Target, a cupin domain-containing protein from Bacteroidota, numbered in order along the chain: MGDAFLTPLVAKDHNNNFSAGSVMFEPGARTNWHTHPSGQVLLVIEGNGIYQEKGKQAQAIKKGDVVNIPEDIEHWDGATASSALICRKL
Starting binder, a nanobody, numbered the same way: QVQLVESGGGLVQAGGSLRLSCAASGRTSGIIIMGWFRQAPGKEREFVAVVYRKSGATDYAHSVKGRFTISRDNAKNTVYLQMNSLKPEDTAVYYCAVIVKTPTPRALLYWGQGTQVTVSS

The predicted pose of the binder on its target:
């Protein structure tokens, strides 16, 4: 699983699909493979990360990038080995 | 190639209300999310609210939930932020933002130039 943090302002105890907060990944941390039934948009606030859809090549993501994750597409996201990553999940 | 024009900022006393507007123009057909961020002096820009263009679903920062309401008019490509029960800590420059889909997983983020909101006690 790796280390991931929810913003302390509005923390949801579940998979963060309700959360309007930021998620922080320590270097090397990532989510498991998962889906979002309604899709999700990741806004990269700070740092460097990785996004990968199942069956496709992993992609680097960095500050200012936006990833539009389609509904029901299995994927993971996380920080690179050398950088933390802060994202806003929309 | 999306241009955003914000309006509606100003000076208001605590407990008062303001309504912000942001009109999008240019290549707007790919807009999937419209929203508002804000930046107080000396602080990082922070999320305020978004609305999904297609579904109309909304999401809010905890600090504004229950006081602010985001809405949109898809025919005018315009997003609104109704701000009620304003507090001095809501003082900031408010930025309109839109997210535009592309054929890839990457999307594009566009910002407006911002409108000042000042809440006096």

Every structure and every change in binding described here is the output of a computer model judging predicted interfaces; none of it was measured in a lab.

## Mutant 1: K101E, P105T, L109N

Here's what K101E, P105T and L109N together do to this binder: they sharply lower its predicted affinity. All three sit in CDR3. In the parent, K101 only grazes the target's N68, P105 shares a backbone-to-backbone H-bond with N68, and L109 packs against V66. With the mutations in, the model can't settle on a trustworthy placement for any of them. One likely factor is L109N, which offers a polar side chain to a greasy valine, but the trio can't be pulled apart. The starting design stays the parent.

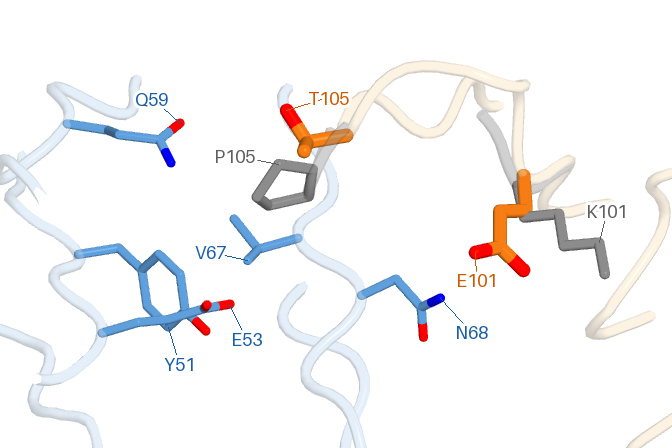
P105T and K101E near target residues Y51, E53, Q59, V67 and N68, with the old side chains gray, the new ones orange and the target's residues blue. Throughout, dashed lines are the polar contacts of just the one model drawn; the text goes by what most predictions agree on, which may be fewer bonds.

## Mutant 2: I32Y

Predicted binding by the I32Y mutant trails that of the parent. I32 is in CDR1, where its side chain packs against the target's N68. The replacement tyrosine has no reliable modelled position, so there are no new contacts to read. Tyrosine is larger and aromatic, and perhaps the space that holds isoleucine doesn't suit it. The parent is unchanged.

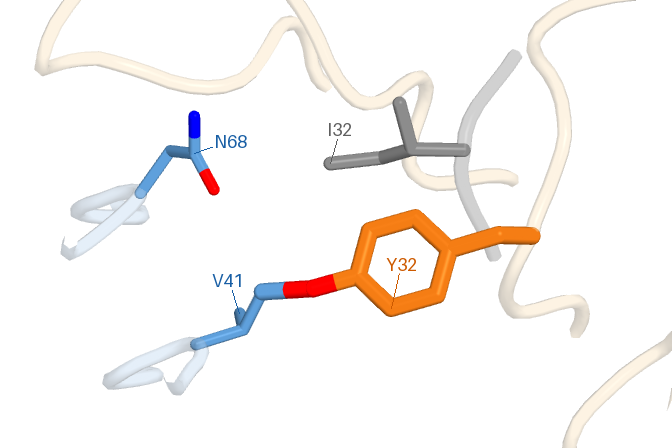
I32Y beside target residues V41 and N68.

## Mutant 3: I32L, D59G, R106H

If I32L, D59G and R106H are made, the binder is predicted to bind the target about equally well. In CDR1, L32 keeps the packing on N68, as you might expect from a similar greasy side chain. In CDR2, D59 gives up its contact with A20, and G59 just brushes F18. In CDR3, R106 loses both its H-bond to the backbone of A60 and its salt bridge with D65, while H106 makes an H-bond to Q59. Nearby, the binder's Y52 and A57 now pack on F18, and T58 H-bonds to N17. The gains may offset the losses. The parent carries on as it was.

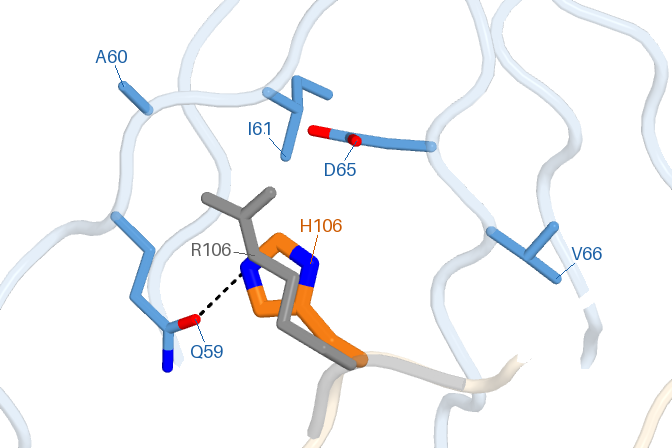
R106H near target residues Q59, A60, I61, D65 and V66.

## Mutant 4: K101A, R106Y, L109E

Quick pass on K101A, R106Y and L109E: the set is predicted to hurt binding. These are CDR3 positions again. The parent has K101 lightly touching N68, R106 bonded to the backbone of A60 and salt-bridged to D65, and L109 against V66. None of the replacements is placed with confidence. L109E puts a negative charge where a greasy side chain met valine, which is a plausible cost, but the blame can't be divided from this mutant alone. The parent stays.

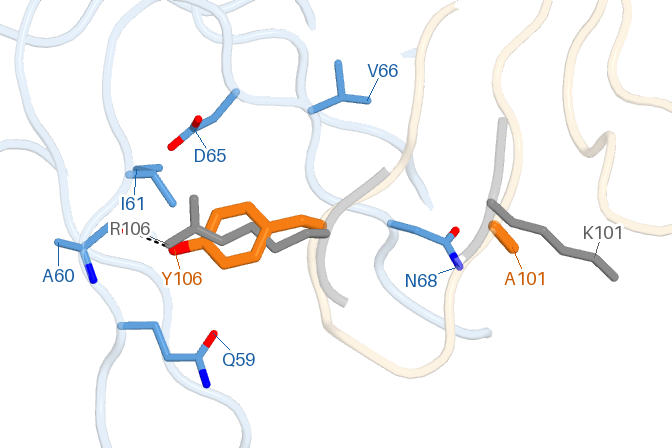
R106Y and K101A near target residues Q59, A60, I61, D65, V66 and N68.

## Mutant 5: S55T, V100L, L108K

The S55T, V100L, L108K mutant is predicted to engage the target less strongly than the parent does. S55 is in CDR2; V100 and L108 are in CDR3. None of them has a lasting contact with the target in the parent, and the new side chains have no dependable placement. The contacts therefore don't explain the drop, and nothing here says which mutation is responsible. The parent is kept.

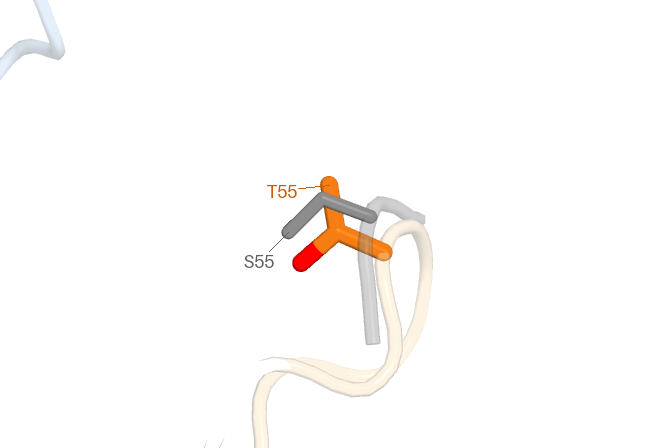
S55T in CDR2, with no target residue close enough to be drawn.

## Mutant 6: R106Y

Introduced into this binder, R106Y is a predicted setback for binding. This is one of the mutations from mutant 4, now on its own, so it is enough to weaken the design without help. R106 had its H-bond to the backbone of A60 and its salt bridge with D65; Y106 has no pose worth trusting. A bulky aromatic ring may simply sit badly at this spot in CDR3, though that remains a guess. The parent is unchanged.

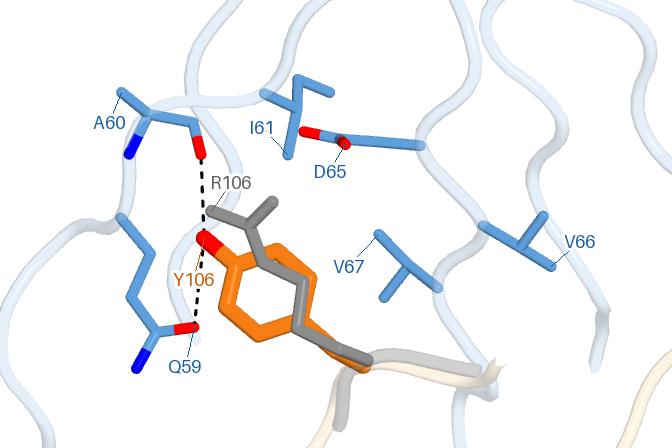
R106Y near target residues Q59, A60, I61, D65, V66 and V67.

## Mutant 7: Y52R

Here's what Y52R does to this binder: it raises predicted affinity. Y52, in CDR2, H-bonds to the backbone of the target's L90 and packs on the same residue. R52 keeps an H-bond to that backbone and also reaches F18, which it packs against. A long, positively charged side chain seems able to do both jobs at once, and that probably helps. R52 is carried forward, and this mutant becomes the parent.

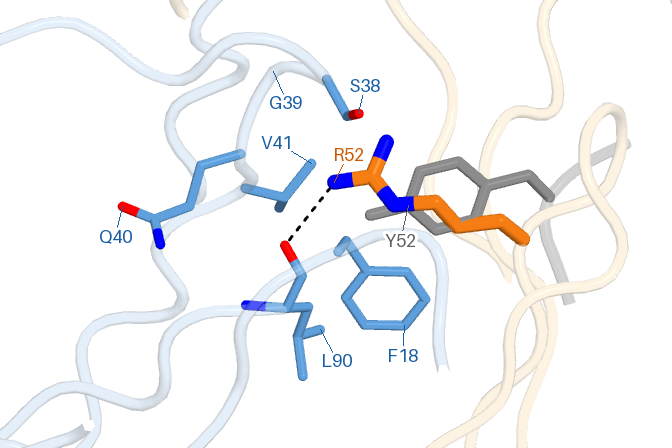
Y52R near target residues F18, S38, G39, Q40, V41 and L90.

## Mutant 8: R52M

Predicted binding by the R52M mutant trails that of the parent. M52 still packs on F18, but the H-bond to the backbone of L90 is gone. Elsewhere, the binder's D59 picks up a salt bridge with the target's R88, while I32 lets go of N68. Methionine is uncharged and greasy, so it likely can't replace what arginine's polar end provides, and the new salt bridge doesn't make up the difference. R52 stays in the parent.

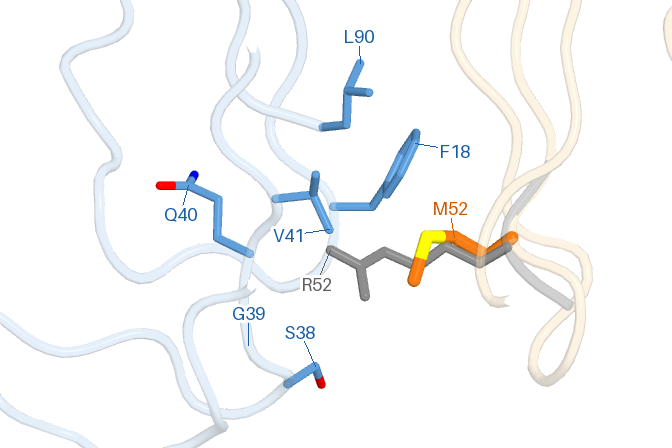
R52M near target residues F18, S38, G39, Q40, V41 and L90.

## Mutant 9: R52K, A57S, L108K

If R52K, A57S and L108K are made, the binder is predicted to bind the target about equally well. In CDR2, K52 makes only glancing contact with S38 and L90, in place of arginine's packing on F18 and H-bond to L90. A57 had packed on N17 and F18; S57 holds nothing steadily. In CDR3, position 108 is free of the target before and after. Lysine does keep the positive charge at 52, which may be part of why binding holds up, though three mutations came together. The parent stays.

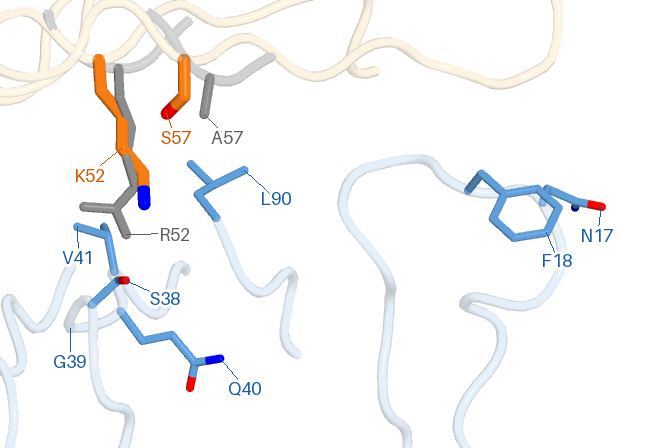
R52K and A57S near target residues N17, F18, S38, G39, Q40, V41 and L90.

## Mutant 10: A107V

Quick pass on A107V: it is predicted to hurt binding badly. A107 lies in CDR3, where its backbone H-bonds with the backbone of V66 and its small side chain packs on the same residue. V107 has no credible modelled placement. Valine is only modestly larger and just as greasy, so the likely problem is size: there may be little spare room here. The parent keeps A107.

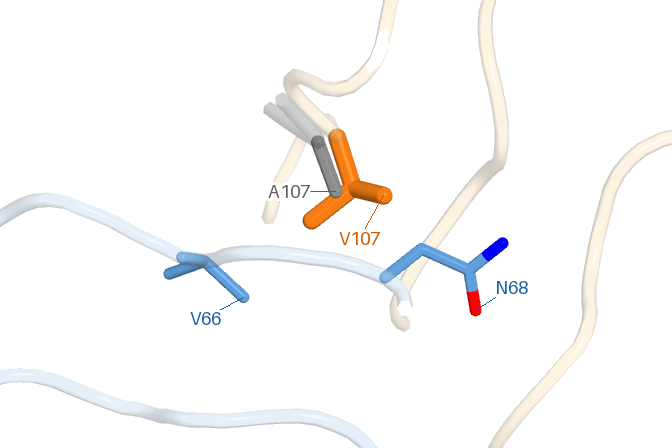
A107V beside target residues V66 and N68.

## Mutant 11: P105T, R106L

The P105T, R106L mutant is predicted to engage the target more strongly than the parent does. T105 keeps the backbone-to-backbone H-bond with N68 and now packs on Y51 and Q59. L106 gives up arginine's H-bond to A60 and salt bridge with D65, and packs on V67 instead. I32 loses its contact with N68. A greasy side chain against V67 is a sensible match, but the two mutations arrive together, so neither earns the credit yet. Both are carried into the new parent.

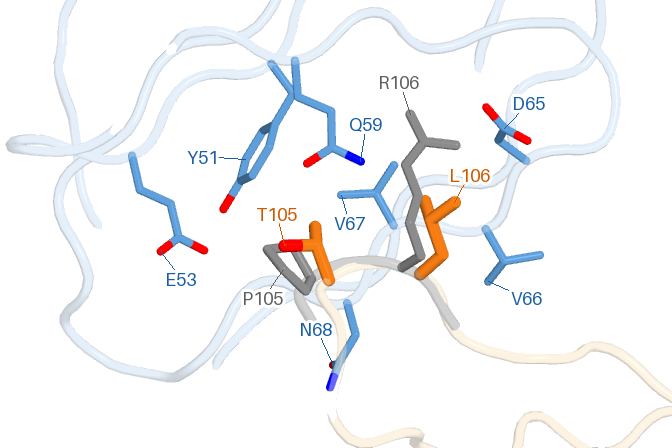
P105T and R106L near target residues Y51, E53, Q59, D65, V66, V67 and N68.

## Mutant 12: T105I, L106R, A107F

Introduced into this binder, T105I, L106R and A107F are a severe predicted setback for binding. The parent's T105 packs on Y51 and Q59, L106 packs on V67, and A107 packs on V66, with backbone H-bonds to N68 and V66 alongside. All three replacements lack a reliable pose. Phenylalanine is far larger than alanine, so crowding at 107 is a fair suspicion, but the set doesn't isolate it. The parent stays.

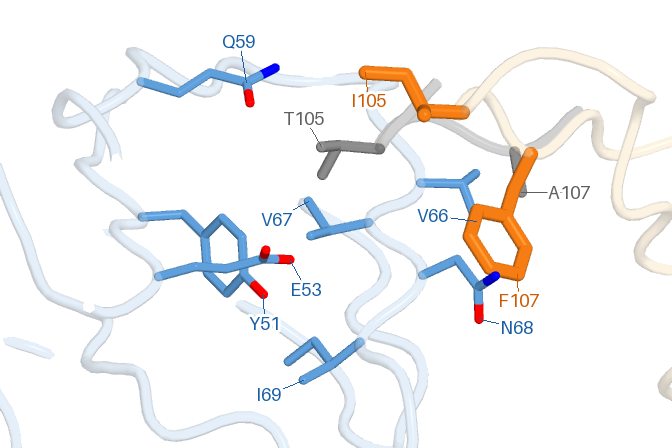
A107F and T105I near target residues Y51, E53, Q59, V66, V67, N68 and I69.

## Mutant 13: T105N

Here's what T105N does to this binder: it lowers predicted affinity. N105 still packs on Y51 and keeps the backbone-to-backbone H-bond with N68. It gains an H-bond to E53 but drops the packing on Q59, while the binder's I99 adds a contact with V41. Asparagine is more polar than threonine, and burying it against the target may cost more than the extra H-bond returns. T105 remains in the parent.

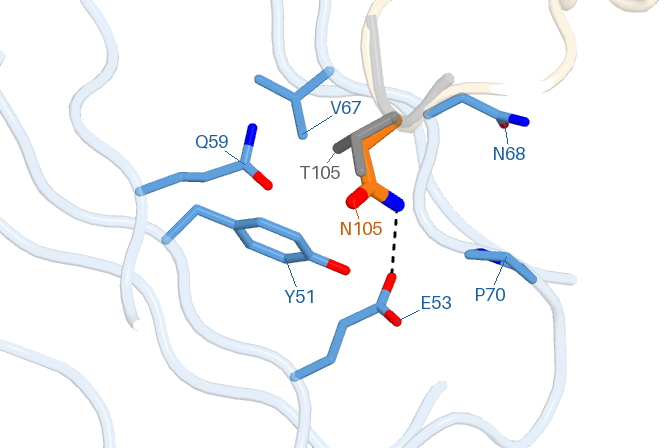
T105N near target residues Y51, E53, Q59, V67, N68 and P70.

## Mutant 14: I99G, T105A, L106M

Predicted binding by the I99G, T105A, L106M mutant trails that of the parent. The whole binder shifts in its modelled position. G99 loses the packing I99 had on V66; A105 keeps Y51 and the backbone H-bond with N68 but not Q59; M106 trades V67 for Q59 and D65. The binder's I32 regains N68, E44 forms a salt bridge with K63, and F47 moves from L90 to L43. Glycine has no side chain to pack with, which may matter, but the three can't be separated. The parent holds.

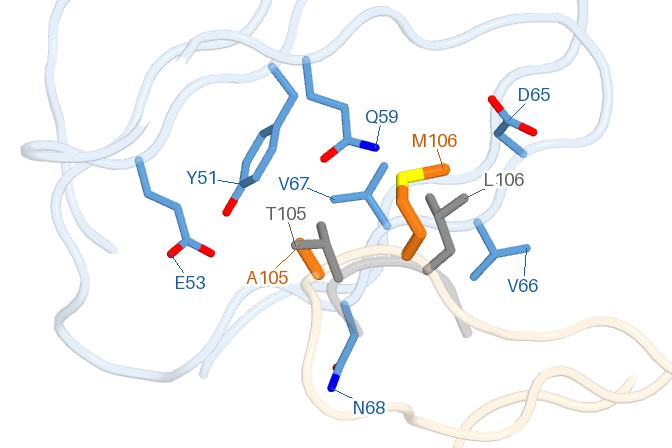
T105A and L106M near target residues Y51, E53, Q59, D65, V66, V67 and N68.

## Mutant 15: L109M

If L109M is made, the binder is predicted to bind the target about equally well. L109, late in CDR3, packs on V66. M109 does too, and also reaches L43, while T105 gains an H-bond to Q59. Both side chains are greasy and similar in size, so a near tie is unsurprising. The extra contacts bring no clear gain, and L109 stays in the parent.

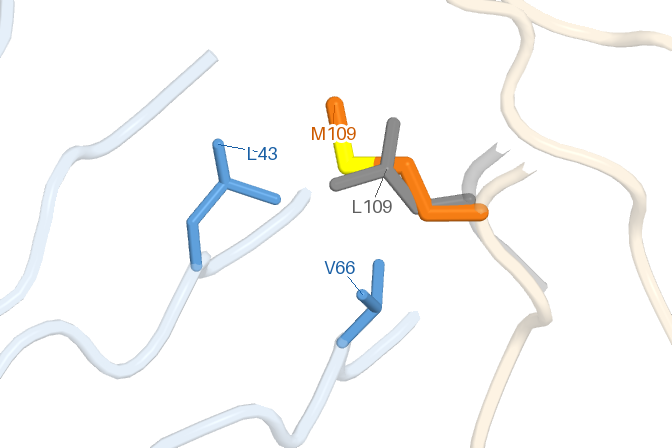
L109M beside target residues L43 and V66.

## Mutant 16: T105P

Quick pass on T105P: it is predicted to help binding. P105 keeps the packing on Y51 and the backbone-to-backbone H-bond with N68. It drops Q59, but L106 picks that residue up, and I32 packs on N68 again. Proline's nonpolar ring may suit the aromatic Y51 better than threonine does. There's a bonus lesson: proline was here originally, so this mutant differs from the parent used for mutant 11 only by R106L. Two predicted gains in a row separate them, which credits leucine at 106 by itself. P105 is carried forward in the new parent.

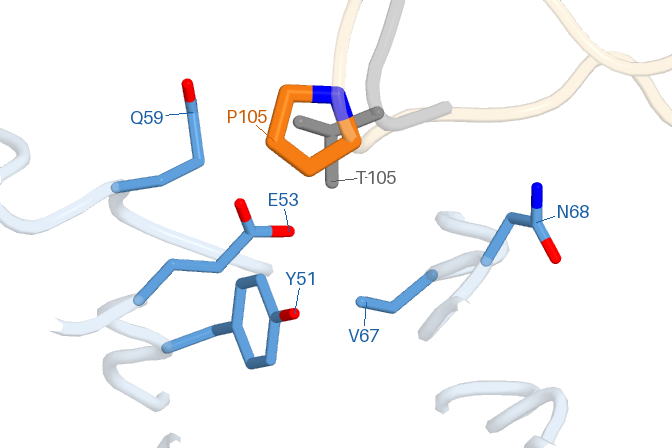
T105P near target residues Y51, E53, Q59, V67 and N68.

## Mutant 17: S29F, S55T, L108K

The S29F, S55T, L108K mutant is predicted to engage the target more strongly than the parent does. S29 is in CDR1, S55 in CDR2 and L108 in CDR3. None has a steady contact with the target before the change, and none gains one after it. The contacts don't explain the improvement, and no single mutation can claim it. All three go into the new parent.

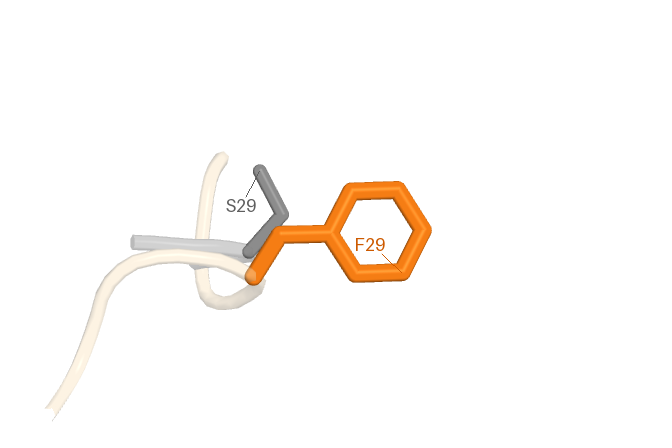
S29F in CDR1, with no target residue close enough to be drawn.

## Mutant 18: P105L, L106I, A107L

Introduced into this binder, P105L, L106I and A107L are a severe predicted setback for binding. The parent has P105 on Y51, L106 on Q59 and D65, and A107 on V66, with backbone H-bonds to N68 and V66 from 105 and 107. The model finds no convincing position for any replacement. All three are greasy, so lost greasiness isn't the issue; leucine's extra bulk at 107 is a likelier one, though not isolated here. The parent stays.

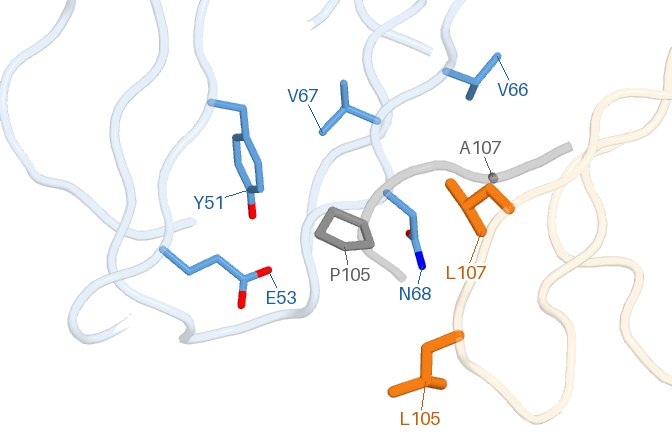
P105L and A107L near target residues Y51, E53, V66, V67 and N68.

## Mutant 19: I32N

Here's what I32N does to this binder: it sharply lowers predicted affinity. In the current parent, I32 makes only light contact with V41 and N68. N32 makes an H-bond to N68, D59 gains a salt bridge with R88, and K101 packs on N68. On paper that looks richer, yet the prediction falls. Swapping a greasy side chain for a polar one near V41 may cost more than these contacts repay. I32 stays.

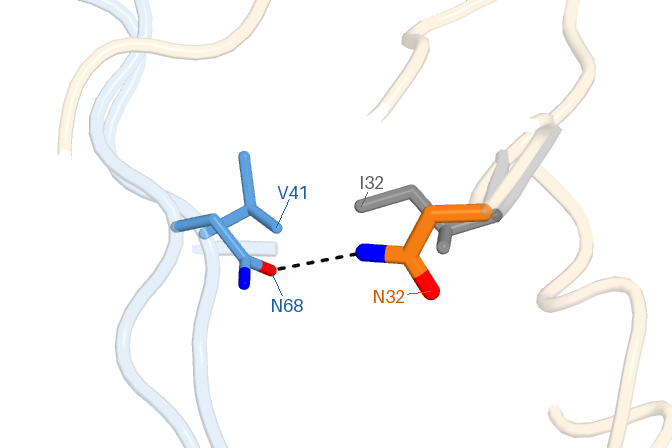
I32N beside target residues V41 and N68.

## The final design

The best design overall is mutant 17. It is predicted to bind far better than the starting design, from which it differs by S29F, Y52R, S55T, R106L and L108K.

Final binder: QVQLVESGGGLVQAGGSLRLSCAASGRTFGIIIMGWFRQAPGKEREFVAVVRRKTGATDYAHSVKGRFTISRDNAKNTVYLQMNSLKPEDTAVYYCAVIVKTPTPLAKLYWGQGTQVTVSS

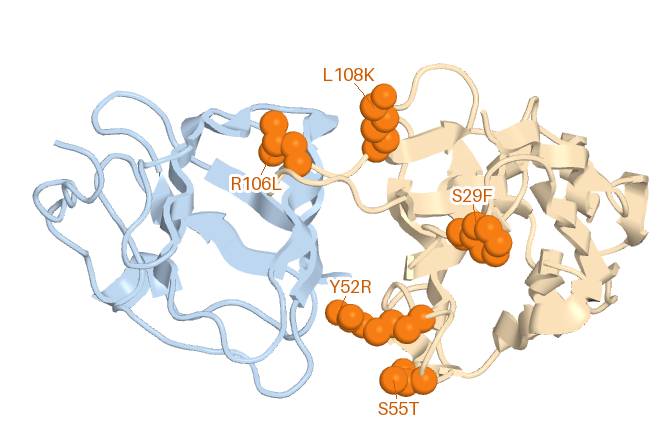
The whole final complex, with the target pale blue, the binder pale orange and the side chains that differ from the start shown as orange spheres.

## What this target wants from a binder

The predictions favor a mostly greasy interface with a few well-placed polar contacts. In the final model, the binder's I33, F37, F47 and V50 cover V41, L43, R88 and L90 on the target. They were never mutated, so their importance is inferred from contacts alone.

CDR3 is the sensitive part. Position 107 wants a small side chain: alanine is favored, valine alone is sharply worse, and the sets containing phenylalanine or leucine also fail. Position 106 favors leucine, even at the price of a salt bridge with D65; tyrosine is worse. Position 105 favors proline over threonine when leucine is at 106, and asparagine is worse than threonine. Position 109 accepts leucine or methionine, while asparagine and glutamate appear only in losing sets. Isoleucine at 99 packs on V66, and its one replacement, glycine, came in a losing set.

In CDR2, position 52 favors arginine over tyrosine or methionine; lysine looks tolerable, though it was tested only in company. In CDR1, position 32 favors isoleucine, probably accepts leucine, and does poorly with tyrosine or asparagine.

Avoid bulk at 107 and polar swaps at 32, and don't count contacts as proof: several mutants gained an H-bond or salt bridge and were still predicted to bind worse. The gain from S29F, S55T and L108K is a reminder that some predicted improvements come with no visible explanation at all.